The target is an Enterobacteriaceae MafI family immunity protein, or possibly one domain of it: MDIKYKEIEAKLFELIDMLKTCFTQTELDEVIEFIKYNEYGLALDTVIDIIIEEDKKINNDILNMMIKLSNIMNLDSESLNKKMIAYIL

The starting binder is an antibody Fv, its heavy and light chains each numbered sequentially: VH: QVQLVQSGAEVKKPGASVKVSCKASGYTSTRYFIHWVRQAPGQGLEWMGWIYFSSGLTNYTQMFQGRVTMTRDTSISTAYMEVSRLRSDDTAVYYCARAAVIKGSIQGMDVWGKGTTVTVSS VL: QSALTQPPSASGSPGQSVTISCTGTSSNIGDDDDVSWYQQHPGKAPKLMIYEVSKRPSGVPDRFSGSKSGNTASLTVSGLQAEDEADYYCSSLGIDIQIVFGGGTKLTVL

Predicted complex (target, then binder):
């Protein structure tokens, strides 16, 4: 396993732990399912989708971890931040 | 009930491209895969790849890397599959099929289009 | 040539049971790999019969059952009926959500 992939996995599980305060276990299991298949981008996309679809409110620590993951994976962090603005607090 | 409606049959010459559409109806979630599966005359099923409808992320089988592009338009619930540099052995029925993610589990391909026949001949 | 090996044909008499095998390797039918089964009648799109090794979608009769042992998945059709005559394909869901189909089995009801 690439060192970069190990870092992404570790941060994704850290994010999952932070999300226990507002995600149900079924929602977290969906994110974990994508991690099991090495689909780390889909795992982060699933967190975004659940926040939007279920109108979750997240704190800045969660947002900062999501942005960090997006940057490590070379995804569009500006788009992520824009999508999440309505869901902070 | 969810349906997948595919575009009509295509006849192409070698070297051309074909773009097949797959419109989803009766389903409001975007958290699903659209797989593309082809079947040459008298042959078995061959998986080409998927697009995750929500994010637009894709994954292609190695054989189609560089020749296939899968896209989608969320505003009209439509997925597209384009094959370039067509050869006679690309003659097949091309199916789109949905696989949902339900209760934290990736499902099988439970909804299929009727198929789009693509014939490549000179 | 498919990475999942199915017998090219299988047969049984009405009311009997038939089992179709799907053999792969640890890389496509291992402990963590999901297996699905599809039925295809001539001229029609495939229909999902079994997913996650052994689960049936709504509307699929319980005489269709699936299992996995080692690197071999099996589809069992009990109480065989004329309408069960079709092609049957296994598929695996593996790492990176890559899909592999078996070569297909033509089931004949005698």

The site is largely helical and strongly acidic. The target's Glu30, Glu33, Glu39, Asp45, Asp49 and Glu53 lie around the hydrophobic side chains of Phe34, Tyr37 and Leu42. The heavy chain covers most of this surface, while the light chain meets Tyr37 and the adjoining loop. All structures and outcomes here are computed rather than measured, each effect coming from a comparison of predicted interfaces.

Should heavy arginine 31 be changed to isoleucine and heavy serine 55 to lysine, predicted recognition of the target deteriorates sharply. Arg31 ordinarily forms salt bridges with the target's Glu30 and Glu53, and Ser55 hydrogen-bonds to its Asp45. The mutant cannot be placed reliably on the target. Isoleucine has no charge to pair with the glutamates, a plausible cause, although the two mutations cannot be separated here.

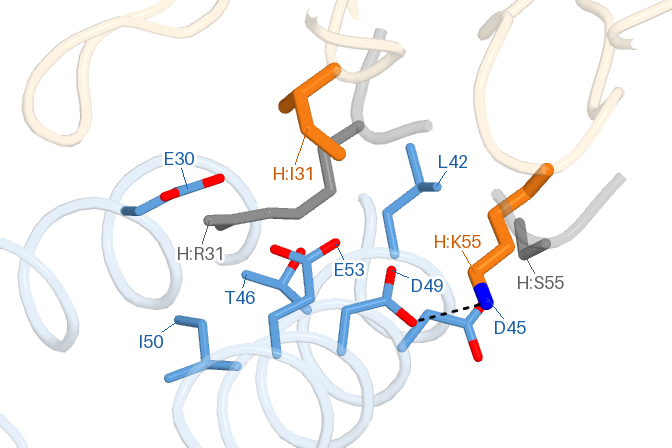
Heavy arginine 31 to isoleucine and serine 55 to lysine near Glu30, Asp45, Asp49 and Glu53, with old side chains gray, new ones orange and target residues blue. Throughout, dashed lines are the polar contacts of just the one model drawn; only those that persist from model to model count as bonds in the text.

For light aspartate 96 to asparagine, the predicted outcome is a gain of affinity. The aspartate sits close to the like charge of the target's Glu39. Asparagine keeps the main-chain hydrogen bond to Tyr37 and adds bonds to Glu39 and the backbone of Asn38. A neutral amide of similar size apparently turns repulsion into attraction, and the mutation is carried forward.

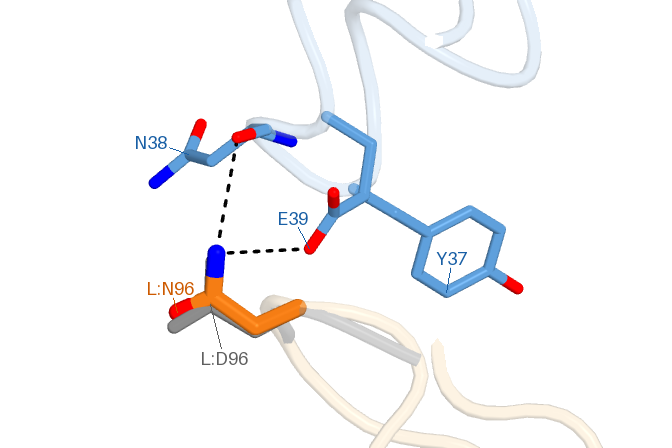
Light aspartate 96 to asparagine, with the target's Tyr37, Asn38 and Glu39.

In the mutant combining heavy serine 54 to tyrosine and heavy valine 101 to isoleucine, modelled affinity falls below that of the best design so far. Ile101 lies against the target's Glu30 and Phe34 just as valine does. Tyr54 rests on Asp45 and Asp49 without the serine's hydrogen bond to Asp49, and neighbouring Ser55 loses its bond to Asp45. These losses may outweigh a new salt bridge from heavy Arg31 to Asp49.

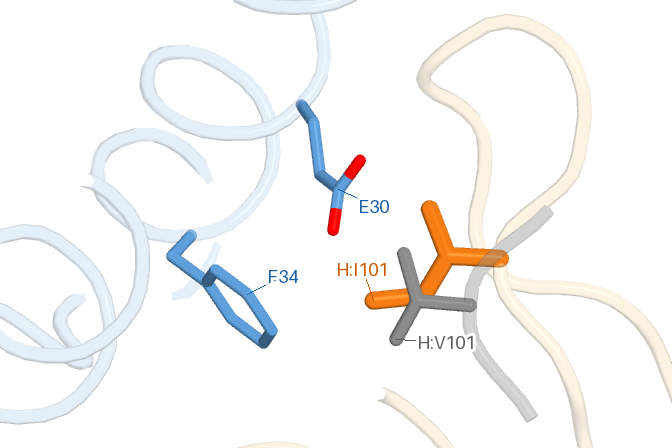
Heavy valine 101 to isoleucine, with the target's Glu30 and Phe34.

With heavy lysine 103 to aspartate and heavy serine 105 to histidine, the binder is predicted to hold the target more firmly. Position 103 only grazes the target's Thr26 in either form. Ser105 scarcely reaches Glu33, whereas the longer histidine lies against it and forms a hydrogen bond, although heavy Ser55 loses its bond to Asp45 and heavy Val101 its contact with Phe34. The histidine offers the more visible explanation, but neither mutation is tested alone, and both are retained.

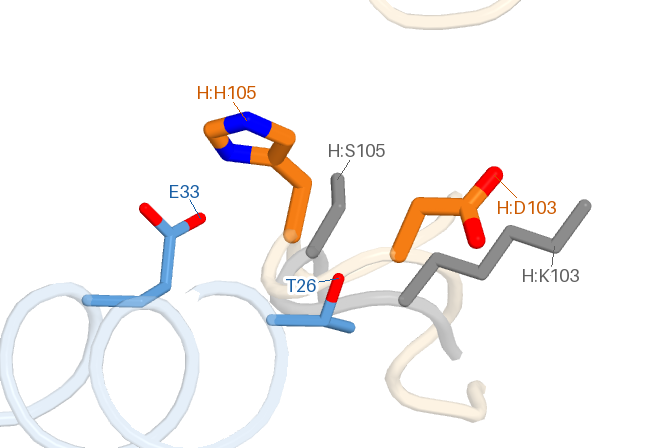
Heavy lysine 103 to aspartate and serine 105 to histidine, with the target's Thr26 and Glu33.

Light leucine 93 to methionine leaves predicted binding about level with the best design so far. Both side chains rest against the target's Tyr37, suggesting that either medium-sized hydrophobic residue can cover the ring. Leucine stays.

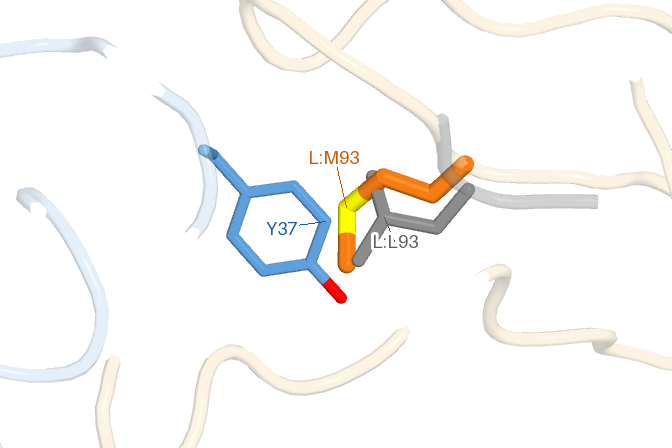
Light leucine 93 to methionine, with the target's Tyr37.

If heavy arginine 31 is changed to glutamine, binding is expected to be far poorer. No dependable binding orientation emerges. Glutamine is long and polar but cannot reproduce the salt bridges to the target's Glu30 and Glu53. This single mutation isolates the importance of Arg31 and suggests that its positive charge anchors the heavy chain.

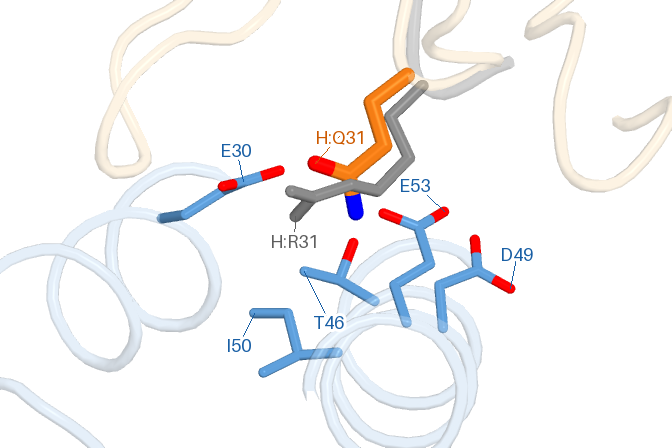
Heavy arginine 31 to glutamine, overlaid on the earlier design's pose, with the target's Glu30, Asp49 and Glu53.

Should light isoleucine 95 be changed to lysine, predicted recognition continues essentially unaltered. Nonpolar contact with the target's Tyr37 and Asn38 gives way to a hydrogen bond with the backbone of Lys36. The exchange seems roughly even, and isoleucine is kept.

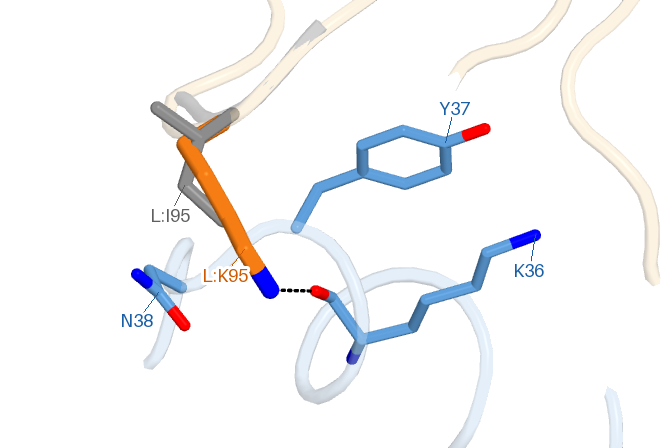
Light isoleucine 95 to lysine, with the target's Lys36, Tyr37 and Asn38.

For heavy tryptophan 50 to lysine, the prediction is a loss of affinity. The tryptophan covers the target's Glu39 and Leu42. Lysine forms a salt bridge with Glu39 but gives up that packing, and light Asn96 loses its own bond to the same glutamate. Even on an acidic surface, a new charge pair seems insufficient to replace a broad aromatic contact.

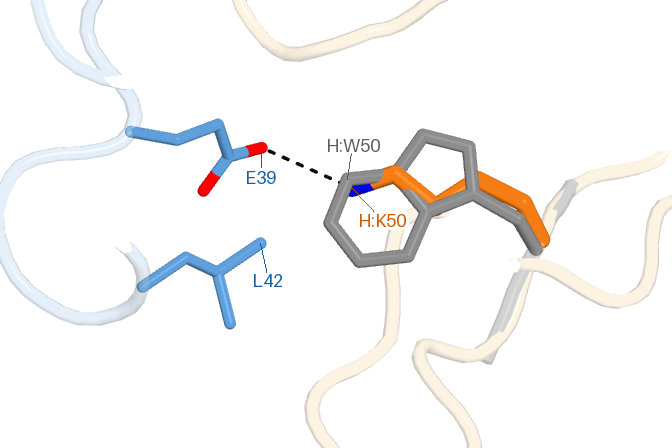
Heavy tryptophan 50 to lysine, with the target's Glu39 and Leu42.

When light isoleucine 95 to threonine is paired with light isoleucine 97 to valine, computed affinity decreases relative to the best design so far. The binder adopts another pose, with Thr95 skimming the target's Glu78 and Val97 against Asn81 and Ile85. Between them, the isoleucines cover Phe34, Tyr37, Asn38 and Glu39, and the smaller replacements may offer too little surface to hold the loop there.

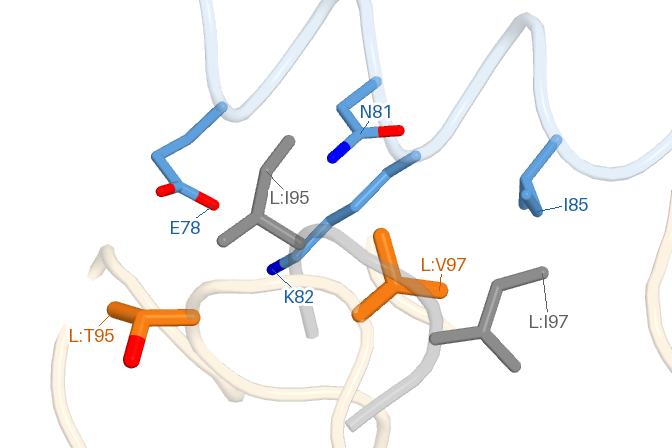
Light isoleucine 95 to threonine and isoleucine 97 to valine, with the old binder overlaid on the new pose beside the target's Glu78, Asn81 and Ile85.

With heavy tyrosine 52 to aspartate and light aspartate 32 to glutamate, the binder is expected to hold the target much less firmly. Its placement becomes uncertain. Light Asp32 only brushes the target's Lys36, whereas Tyr52 lies on Phe34 and Leu42. Swapping that ring for a negative charge, on a hydrophobic patch surrounded by acids, is the likelier cause.

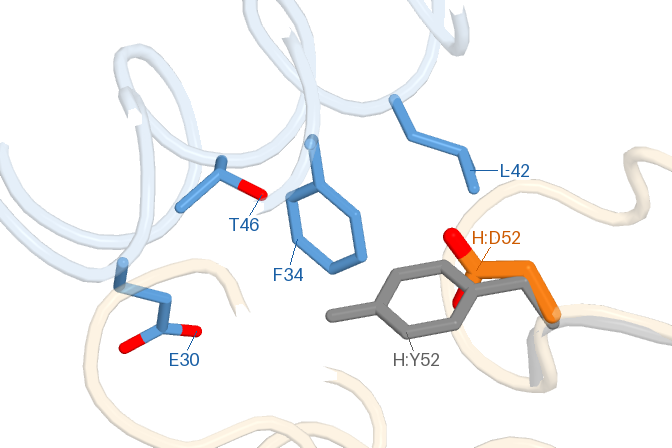
Heavy tyrosine 52 to aspartate, overlaid on the earlier design's pose, with the target's Glu30, Phe34, Leu42 and Thr46.

Light glycine 94 to serine with light isoleucine 97 to tyrosine takes predicted binding far below the best design so far. Position 94 remains marginal to the target's Tyr37. Tyr97 loses the isoleucine's contact with Phe34 and only skims Tyr37 and Glu39. Heavy Tyr52 also leaves Phe34, and heavy His105 and Ile106 lose their hydrogen bonds to Glu33. Despite new bonds elsewhere, the ring may fit poorly, or the loop may need glycine's flexibility.

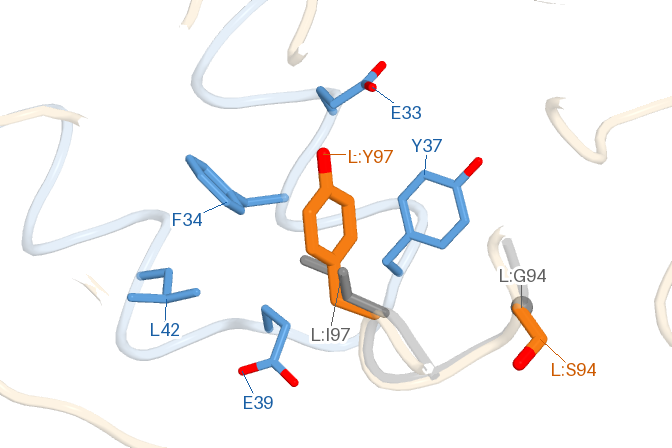
Light glycine 94 to serine and isoleucine 97 to tyrosine, with the target's Glu33, Phe34, Tyr37 and Glu39.

If heavy serine 54 is changed to proline, binding is predicted to be poorer. Proline makes no lasting contact with the target, and Asp49 loses both the serine's hydrogen bond and its contact with heavy Arg31. The earlier tyrosine also lacks this bond, so a small hydrogen-bond donor appears to suit the position.

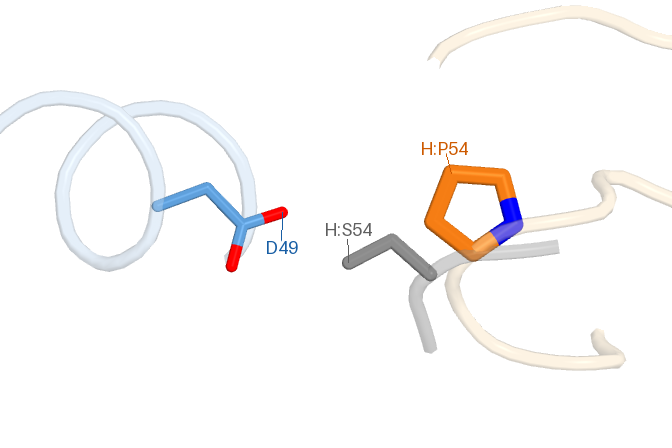
Heavy serine 54 to proline, with the target's Asp49.

Should heavy leucine 57 be changed to arginine, predicted recognition improves. In the best design so far, the leucine contacts only the target's Leu42. Arginine keeps that contact, extends over Gly41 and Asp45, and forms a salt bridge with Asp45, while heavy Ser55 regains its bond to the same residue. Unlike lysine at heavy position 50, it adds charge without surrendering packing, which probably explains the benefit. The mutation is carried forward.

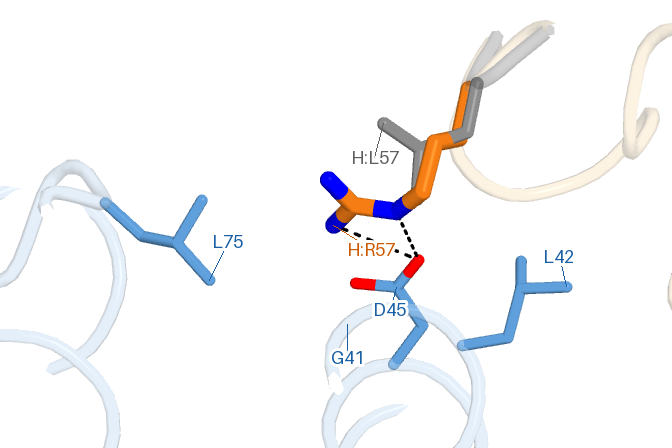
Heavy leucine 57 to arginine, with the target's Gly41, Leu42 and Asp45.

For light isoleucine 95 to valine together with light isoleucine 97 to arginine, the predicted outcome is a large loss of affinity. Val95 falls away from the target's Tyr37. Arg97 forms a salt bridge with Glu39 but no longer contacts Phe34. In the heavy chain, Tyr52 also leaves Phe34, Trp50 leaves Glu39, and His105 loses its bond to Glu33. The added charge pair apparently cannot offset a disturbed hydrophobic centre.

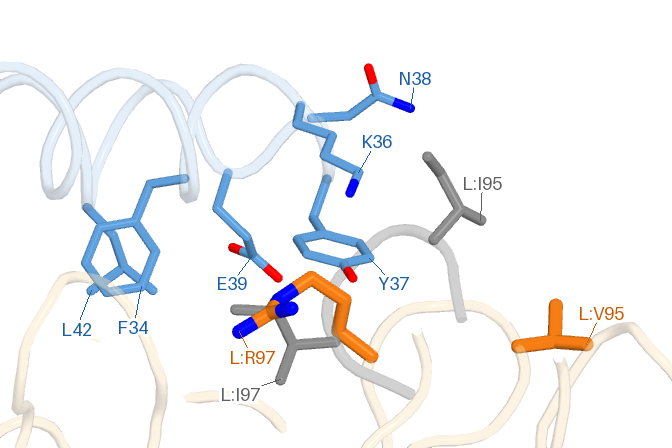
Light isoleucine 95 to valine and isoleucine 97 to arginine, with the target's Phe34, Tyr37 and Glu39.

In the mutant bearing heavy arginine 31 to asparagine and heavy tyrosine 52 to phenylalanine, modelled affinity drops steeply relative to the best design so far. The binder shifts, leaving Phe52 on the target's Ala86 and Asn31 loosely beside Asp55, Lys57 and Ala86. Losing the arginine's salt bridges could be enough, as the glutamine mutant suggests, so little can be concluded about phenylalanine.

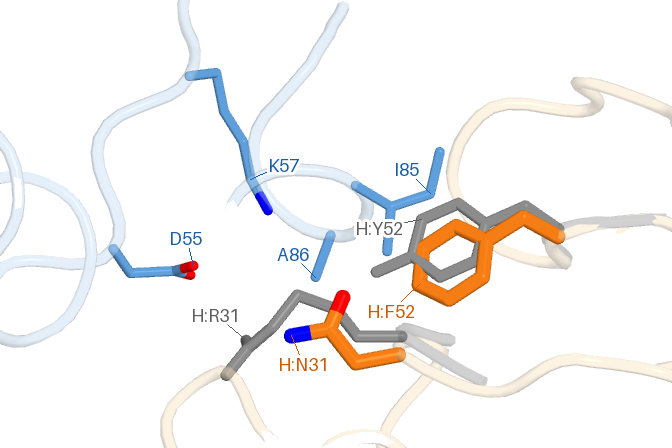
Heavy arginine 31 to asparagine and tyrosine 52 to phenylalanine, with the old binder overlaid on the new pose beside the target's Asp55, Lys57 and Ala86.

With heavy glycine 104 to asparagine, the binder is predicted to hold the target less firmly. The glycine lightly approaches the target's Thr26, Asp29, Glu30 and Glu33. Asparagine gains packing against Asp29, but heavy His105 loses its hydrogen bond to Glu33 and light Asp34 its bond to Tyr37. The added side chain may push the loop out of its close fit.

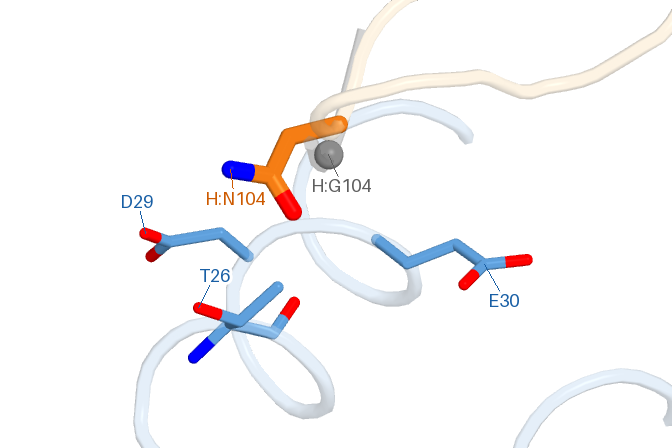
Heavy glycine 104 to asparagine, with the target's Thr26, Asp29 and Glu30.

The best design overall combines light aspartate 96 to asparagine with heavy leucine 57 to arginine, lysine 103 to aspartate and serine 105 to histidine. Its interface is modelled with confidence, and its predicted binding is far better than at the start.

Its sequence is: VH: QVQLVQSGAEVKKPGASVKVSCKASGYTSTRYFIHWVRQAPGQGLEWMGWIYFSSGRTNYTQMFQGRVTMTRDTSISTAYMEVSRLRSDDTAVYYCARAAVIDGHIQGMDVWGKGTTVTVSS VL: QSALTQPPSASGSPGQSVTISCTGTSSNIGDDDDVSWYQQHPGKAPKLMIYEVSKRPSGVPDRFSGSKSGNTASLTVSGLQAEDEADYYCSSLGINIQIVFGGGTKLTVL

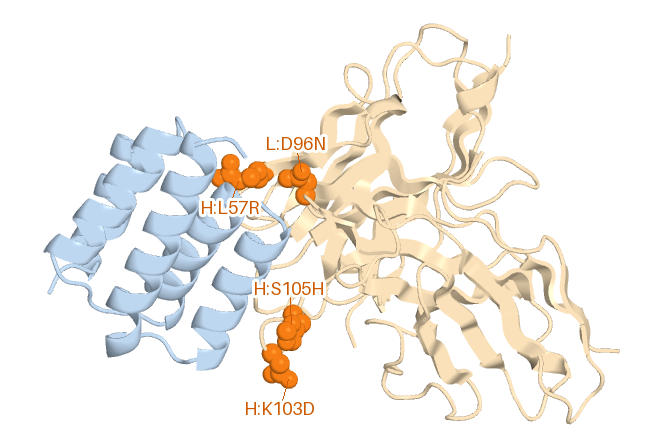
The final complex, with the target pale blue, the binder pale orange and side chains that differ from the start shown as orange spheres.

For this target, the predictions favor a hydrophobic centre bordered by partners for the acidic residues. Heavy Phe33, Trp50, Tyr52 and Ile106, with light Leu93 and Ile97, cover the target's Phe34, Tyr37 and Leu42. Around them, the preferred side chains are arginine at heavy 31 for Glu30 and Glu53, arginine at heavy 57 for Asp45, a small hydrogen-bond donor at heavy 54 for Asp49, and a neutral amide at light 96 for Glu39. Histidine at heavy 105, tested only alongside Asp103, supplies a partner for Glu33. Light 93 tolerates methionine, and light 95 tolerates lysine.

The predictions argue against neutralizing heavy Arg31, adding a side chain at heavy Gly104, or placing a negative charge next to the target's Glu39. Every mutant replacing heavy Tyr52 or light Ile97 also fares worse, although each carries a second mutation. Added positive charge is favored where it reaches an acidic residue while leaving the hydrophobic packing intact.